Interviewer: The target is coenzyme PQQ synthesis protein D (PqqD) from Sphingomonadaceae: MTLIESSVMDLATTICRNPEIMFTELGDKTMTMNIETGNYHELNSIGSAIWREIEQPVQIDLLRDRLCNRYDVSPEQCLSEMSDFLTELSALQMVVVGKEPTGN

The starting antibody Fv, with heavy (HC) and light (LC) chains each numbered sequentially, is: VH: EVQLVESGGGLVRPGRSLRLSCTVSGFTFSNYRMSWVRQAPGKGLEWISFIRTKAAGGTKEYAASVKGRFTISRDDSKNIAYLQMNSLKTEDTAVYYCTRSLGMFSVSFRGYNLPVWGQGTTVTVSS VL: DIQMTQSPSSLSASVGDRVTITCRTSQDIFDNLAWYQQKPGKAPKLLIFDADTLETGVPSRFSGSGSGTVFTLTISSLQPEDFAAYYCQQDFSRPYTFGQGTRLEIK

Designer: All structures here are modelled, so every binding effect is a prediction, not a measurement.

Interviewer: HC Ala55 makes a backbone hydrogen bond with target Val8. What does A55S do to binding?

Designer: It weakens predicted binding. The bond disappears and the serine only grazes target Thr87, so this loop may prefer alanine. The starting design remains our reference.

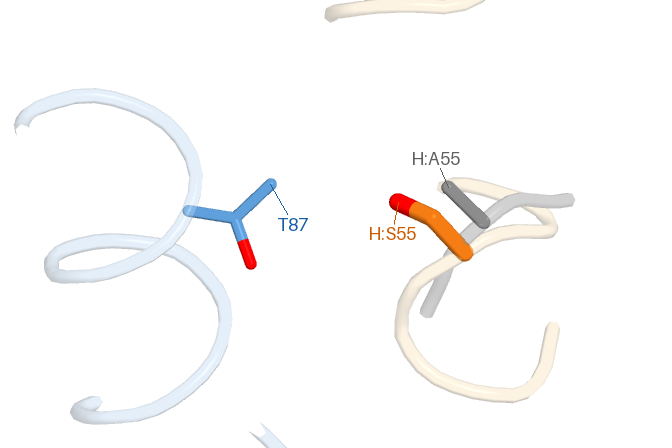
HC A55S near target Thr87, with the old side chain gray, the new one orange and target residues blue. Only one of the repeated predictions is pictured each time, with dashes for its possible hydrogen bonds; the description keeps to bonds found in a majority of the models.

Interviewer: HC Lys54 brushes target Ser7, while LC Arg94 bonds to target Ser80, Glu81 and Asp84. Does HC K54Y + LC R94K hold the target more firmly?

Designer: Less firmly, in the model. The tyrosine reaches target Ile4, but the lysine keeps none of arginine's bonds. That loss may matter, though neither mutation is isolated.

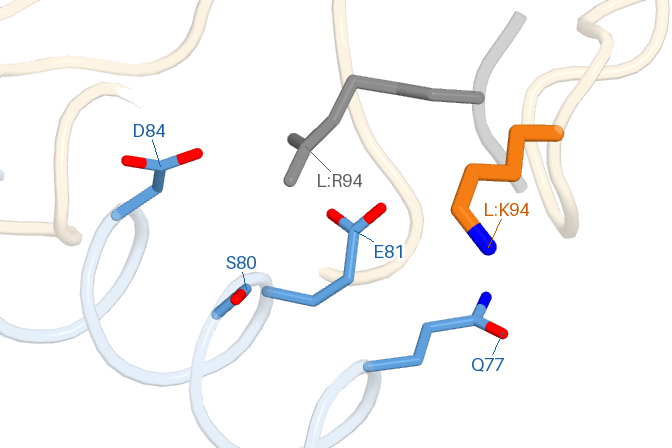
LC R94K with target Gln77, Ser80, Glu81 and Asp84.

Interviewer: LC Asp31 hydrogen-bonds to target Ser45, near the like-charged target Asp28. Would you expect HC K54N + LC D31Y to destabilise the complex?

Designer: Yes, severely. The mutant has no reliable modelled pose, so contacts cannot explain why.

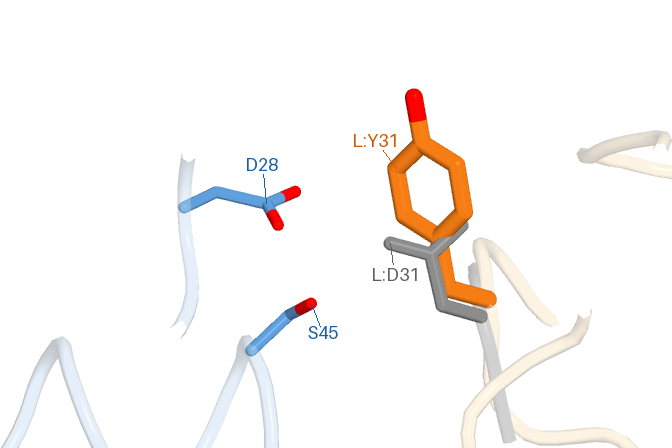
LC D31Y overlaid on the reference pose, with target Asp28 and Ser45.

Interviewer: HC Arg52 bonds to target Ser80 and Asp84, and LC Thr53 to target Lys29. After HC R52Y + LC T53S, does the binder attach better?

Designer: Yes, it is predicted to, and this mutant becomes the reference. The tyrosine lies against target Ser80, Glu81 and Asp84 and hydrogen-bonds to Glu81. The serine bonds to both target Lys29 and Glu42. Either mutation could be responsible.

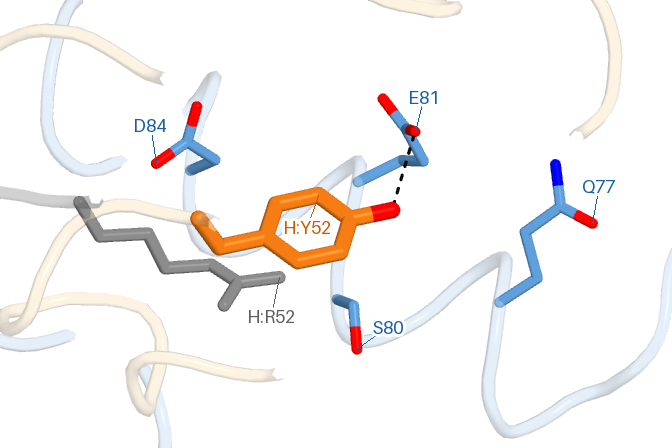
HC R52Y with target Gln77, Ser80, Glu81 and Asp84.

Interviewer: HC Phe109 rests against target Asn39 and His41. What does F109K do to affinity?

Designer: It raises predicted affinity, so we keep it. Lysine touches the same two residues, leaving the gain largely unexplained. A flexible, charged side chain may suit this polar patch.

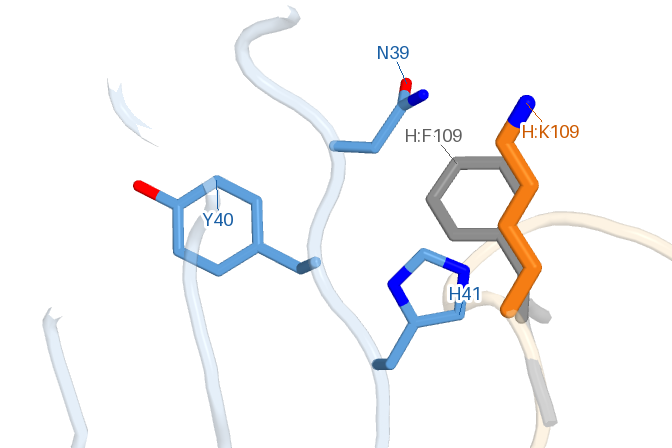
HC F109K with target Asn39, Tyr40 and His41.

Interviewer: HC Ala55 now skims target Met9 and Thr87, and HC Leu102 has no consistent target contact. What does A55S+L102E do to binding?

Designer: Predicted binding weakens sharply, with no dependable pose. The glutamate might disturb CDR-H3 or repel the acidic target, but its effect cannot be separated from the serine's.

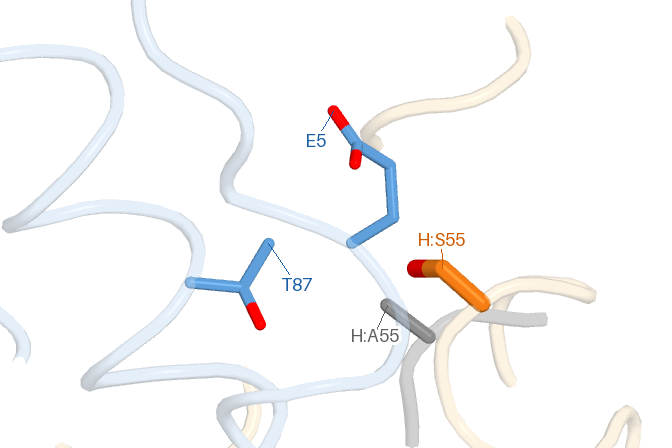
HC A55S overlaid on the reference pose, with target Glu5 and Thr87.

Interviewer: HC Gly103 grazes target Asn44 and Glu81. HC Phe105 nestles among target Ile46, Gly47, Ile50, Leu67, Glu81, Met82 and Phe85. Is the grip firmer with G103T+F105W?

Designer: No, the expected grip is far looser, and the pose is uncertain. Both mutations add bulk, so crowding is plausible at either position.

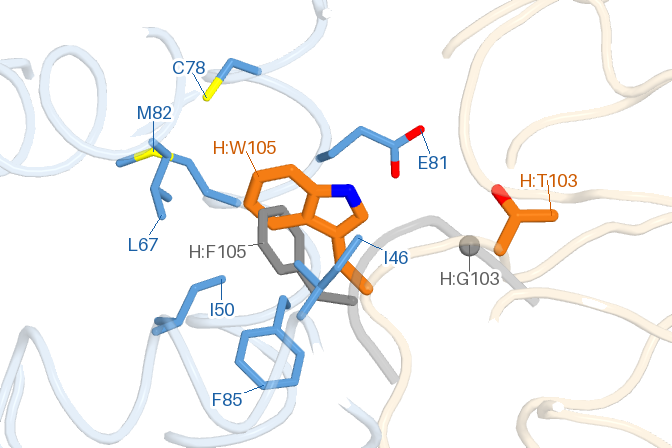
HC G103T+F105W with target Ile46, Ile50, Leu67, Glu81, Met82 and Phe85.

Interviewer: HC Tyr32 just reaches target Glu88, and HC Ser108 pairs backbones with target Glu42. Would Y32H+S108T destabilise the complex?

Designer: No, the complex is likely stabilised, making this mutant the reference. The histidine has no lasting target contact, and the threonine keeps the backbone bond. Its branched side chain may favor a strand-like shape, but the credit could belong to either mutation.

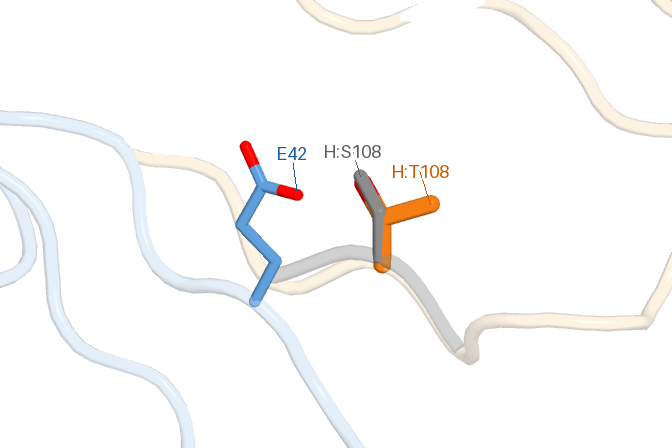
HC S108T with target Glu42.

Interviewer: LC Tyr96 hydrogen-bonds to target Glu81. Does the binder attach better after Y96R?

Designer: No, predicted attachment is about as before, so tyrosine stays. Arginine forms a salt bridge with Glu81 while HC Arg33 loses its own, and the two changes may cancel.

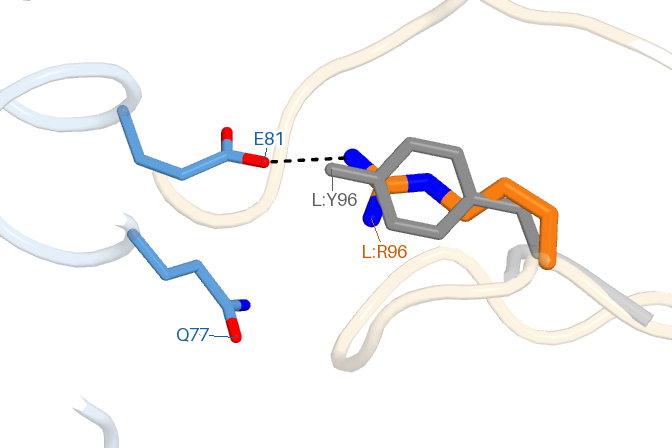
LC Y96R with target Gln77 and Glu81.

Interviewer: HC Tyr52 contacts target Ser80 and hydrogen-bonds to target Glu81. What does Y52K do to affinity?

Designer: It lowers computed affinity. Lysine bonds to Ser80 and touches target Asp84, but gives up Glu81, and HC Thr53 loses its bond to Asp84. The ring seems more useful here than a positive charge.

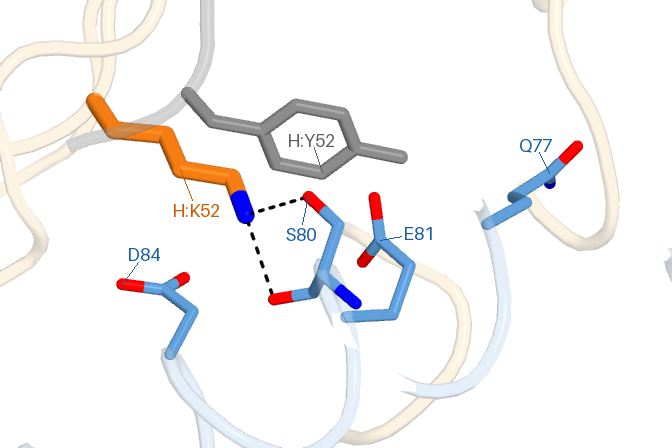
HC Y52K with target Gln77, Ser80, Glu81 and Asp84.

Interviewer: HC Arg33 forms salt bridges with target Glu81 and Asp84. HC Met104 lies against target Ile46, Tyr71, Val73 and Glu81. What does R33K+M104Q do to binding?

Designer: It greatly weakens predicted binding. Lysine keeps both bridges, though it packs less against Asp84. Glutamine keeps methionine's backbone bonds but loses Ile46, Tyr71 and Val73. That lost hydrophobic contact is the likelier cause, although the mutations come together.

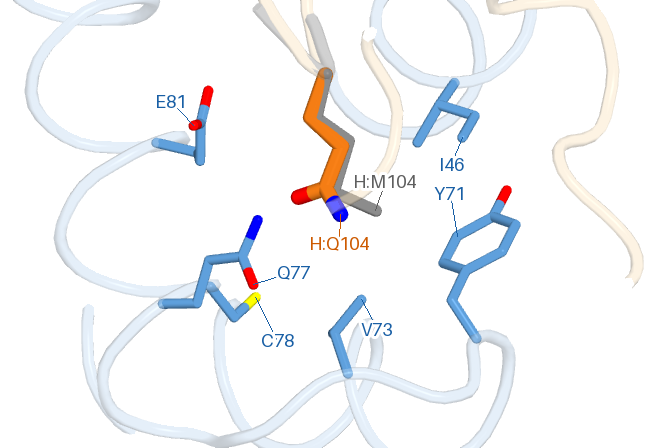
HC M104Q with target Ile46, Tyr71, Val73 and Glu81.

Interviewer: HC Phe105 occupies its pocket, and LC Phe92 touches target Ile46 and Val73, with a backbone bond to target Gln77. Does HC F105Q + LC F92I hold on more firmly?

Designer: Far less firmly, by prediction, and no convincing pose emerges. Burying a polar amide in a greasy pocket is probably costly, but removing the LC ring may also contribute.

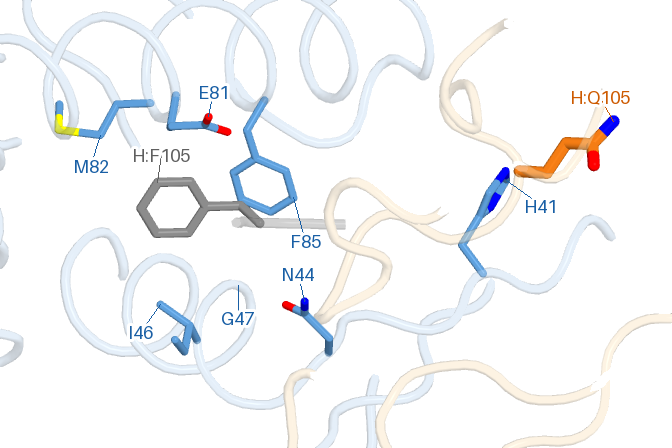
HC F105Q overlaid on the reference pose, with target Ile46, Gly47, Met82 and Phe85.

Interviewer: Back to HC Gly103, beside target Asn44 and Glu81. Would G103T alone destabilise the complex?

Designer: Yes, it is likely much less stable. Threonine only grazes Glu81, so contacts explain little. The loop may need glycine's small size or backbone freedom. This mutation could also account for the G103T+F105W result, leaving tryptophan's own effect unknown.

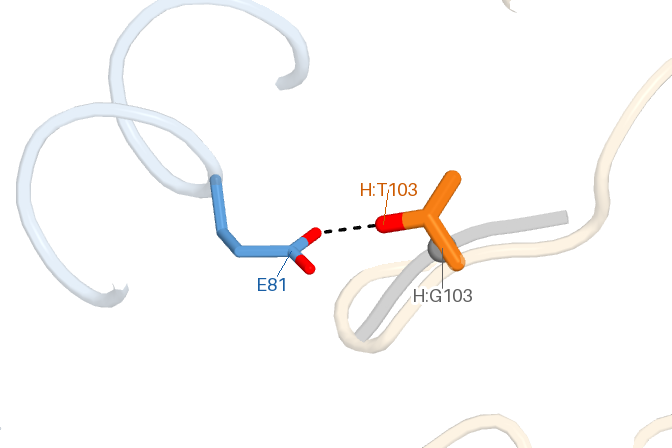
HC G103T with target Glu81.

Interviewer: HC Thr108 shares a backbone bond with target Glu42. Does the binder attach better after HC G103N+T108L?

Designer: No, modelled attachment is much poorer, without a trustworthy pose. That fits a need for glycine, though leucine's part is unresolved.

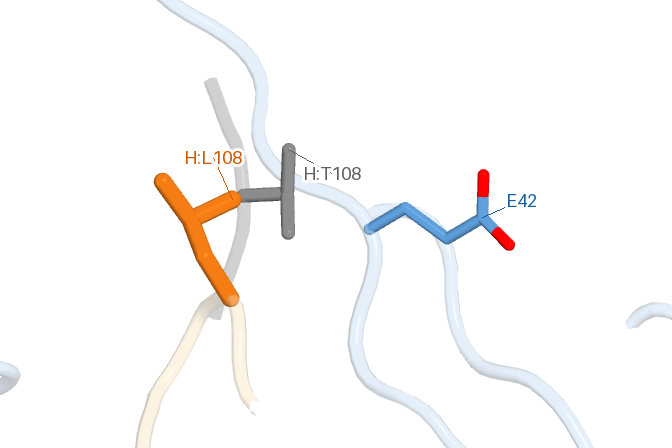
HC T108L with target Glu42.

Interviewer: HC Ser106 makes backbone bonds with target Asn44, and LC Asn32 lightly touches target Asn44 and Ile46. What does HC S106A + LC N32K do to affinity?

Designer: Predicted affinity drops steeply. Alanine keeps the backbone bonds. Lysine settles against Ile46, while LC Phe30 loses that contact and LC Asp31 loses its bond to the backbone of target Ser45. Lysine may be displacing its neighbours, but I cannot clear the alanine.

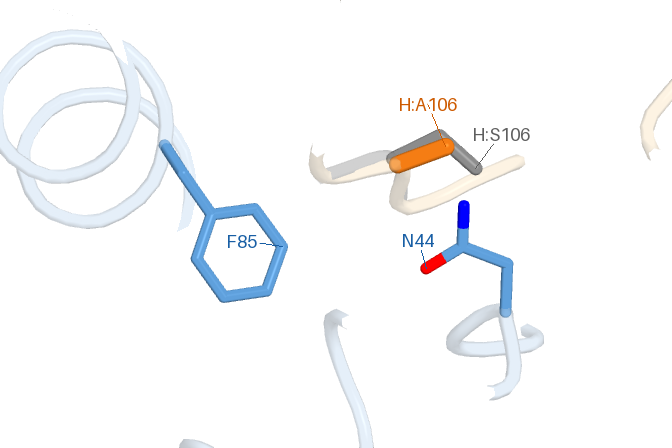
HC S106A with target Asn44 and Phe85.

Interviewer: HC Ala55 sits loosely by target Ser7, Met9, Ser83 and Thr87. What does A55N do to binding?

Designer: It weakens predicted binding, even though asparagine packs against Thr87. As with serine, a larger, polar side chain seems to suit this spot less well.

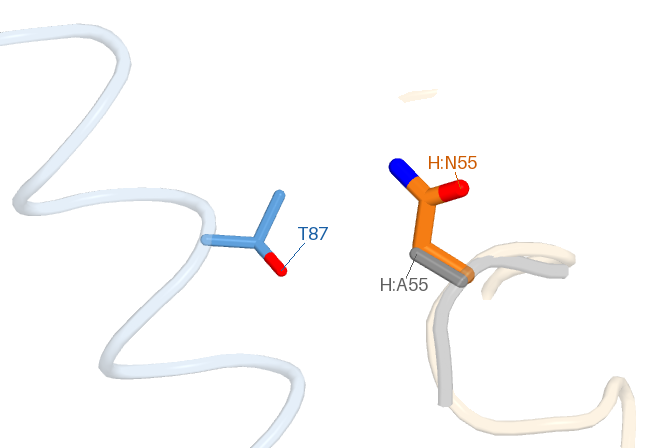
HC A55N with target Thr87.

Interviewer: Which design comes out best overall?

Designer: The one carrying HC Y32H+R52Y+S108T+F109K and LC T53S. It is predicted to bind far better than the start, with a confidently modelled interface: VH: EVQLVESGGGLVRPGRSLRLSCTVSGFTFSNHRMSWVRQAPGKGLEWISFIYTKAAGGTKEYAASVKGRFTISRDDSKNIAYLQMNSLKTEDTAVYYCTRSLGMFSVTKRGYNLPVWGQGTTVTVSS VL: DIQMTQSPSSLSASVGDRVTITCRTSQDIFDNLAWYQQKPGKAPKLLIFDADSLETGVPSRFSGSGSGTVFTLTISSLQPEDFAAYYCQQDFSRPYTFGQGTRLEIK

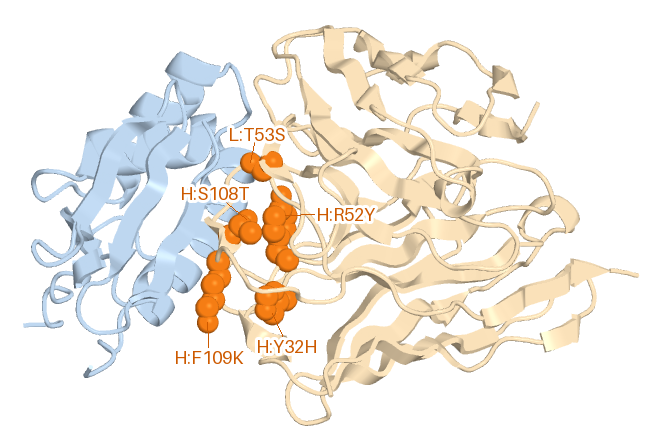
The whole final complex, with the target pale blue, the binder pale orange and side chains that differ from the start as orange spheres.

Interviewer: What does this target want from a binder?

Designer: The predictions favor a hydrophobic CDR-H3 core. HC Phe105 fills the pocket lined by target Ile46, Ile50, Leu67, Met82 and Phe85, and HC Val107 meets target Leu43, Phe85, Leu89 and Leu92. HC Met104, with LC Phe30 and Phe92, covers target Ile46, Tyr71 and Val73.

Alongside, HC Ser106, Thr108 and Arg110 pair backbones with target Asn44, Glu42 and Tyr40, and lysine is preferred to phenylalanine at HC 109. Target Glu81 and Asp84 suit hydrogen-bonding tyrosines at HC 52 and LC 96, plus the charge of HC Arg33. Target Lys29 is met by LC Asp52 and Ser53.

The predictions argue against replacing HC Gly103 or Ala55, and against lysine at HC 52. They also discourage polar residues at HC 104 and 105, though that evidence comes only from double mutants.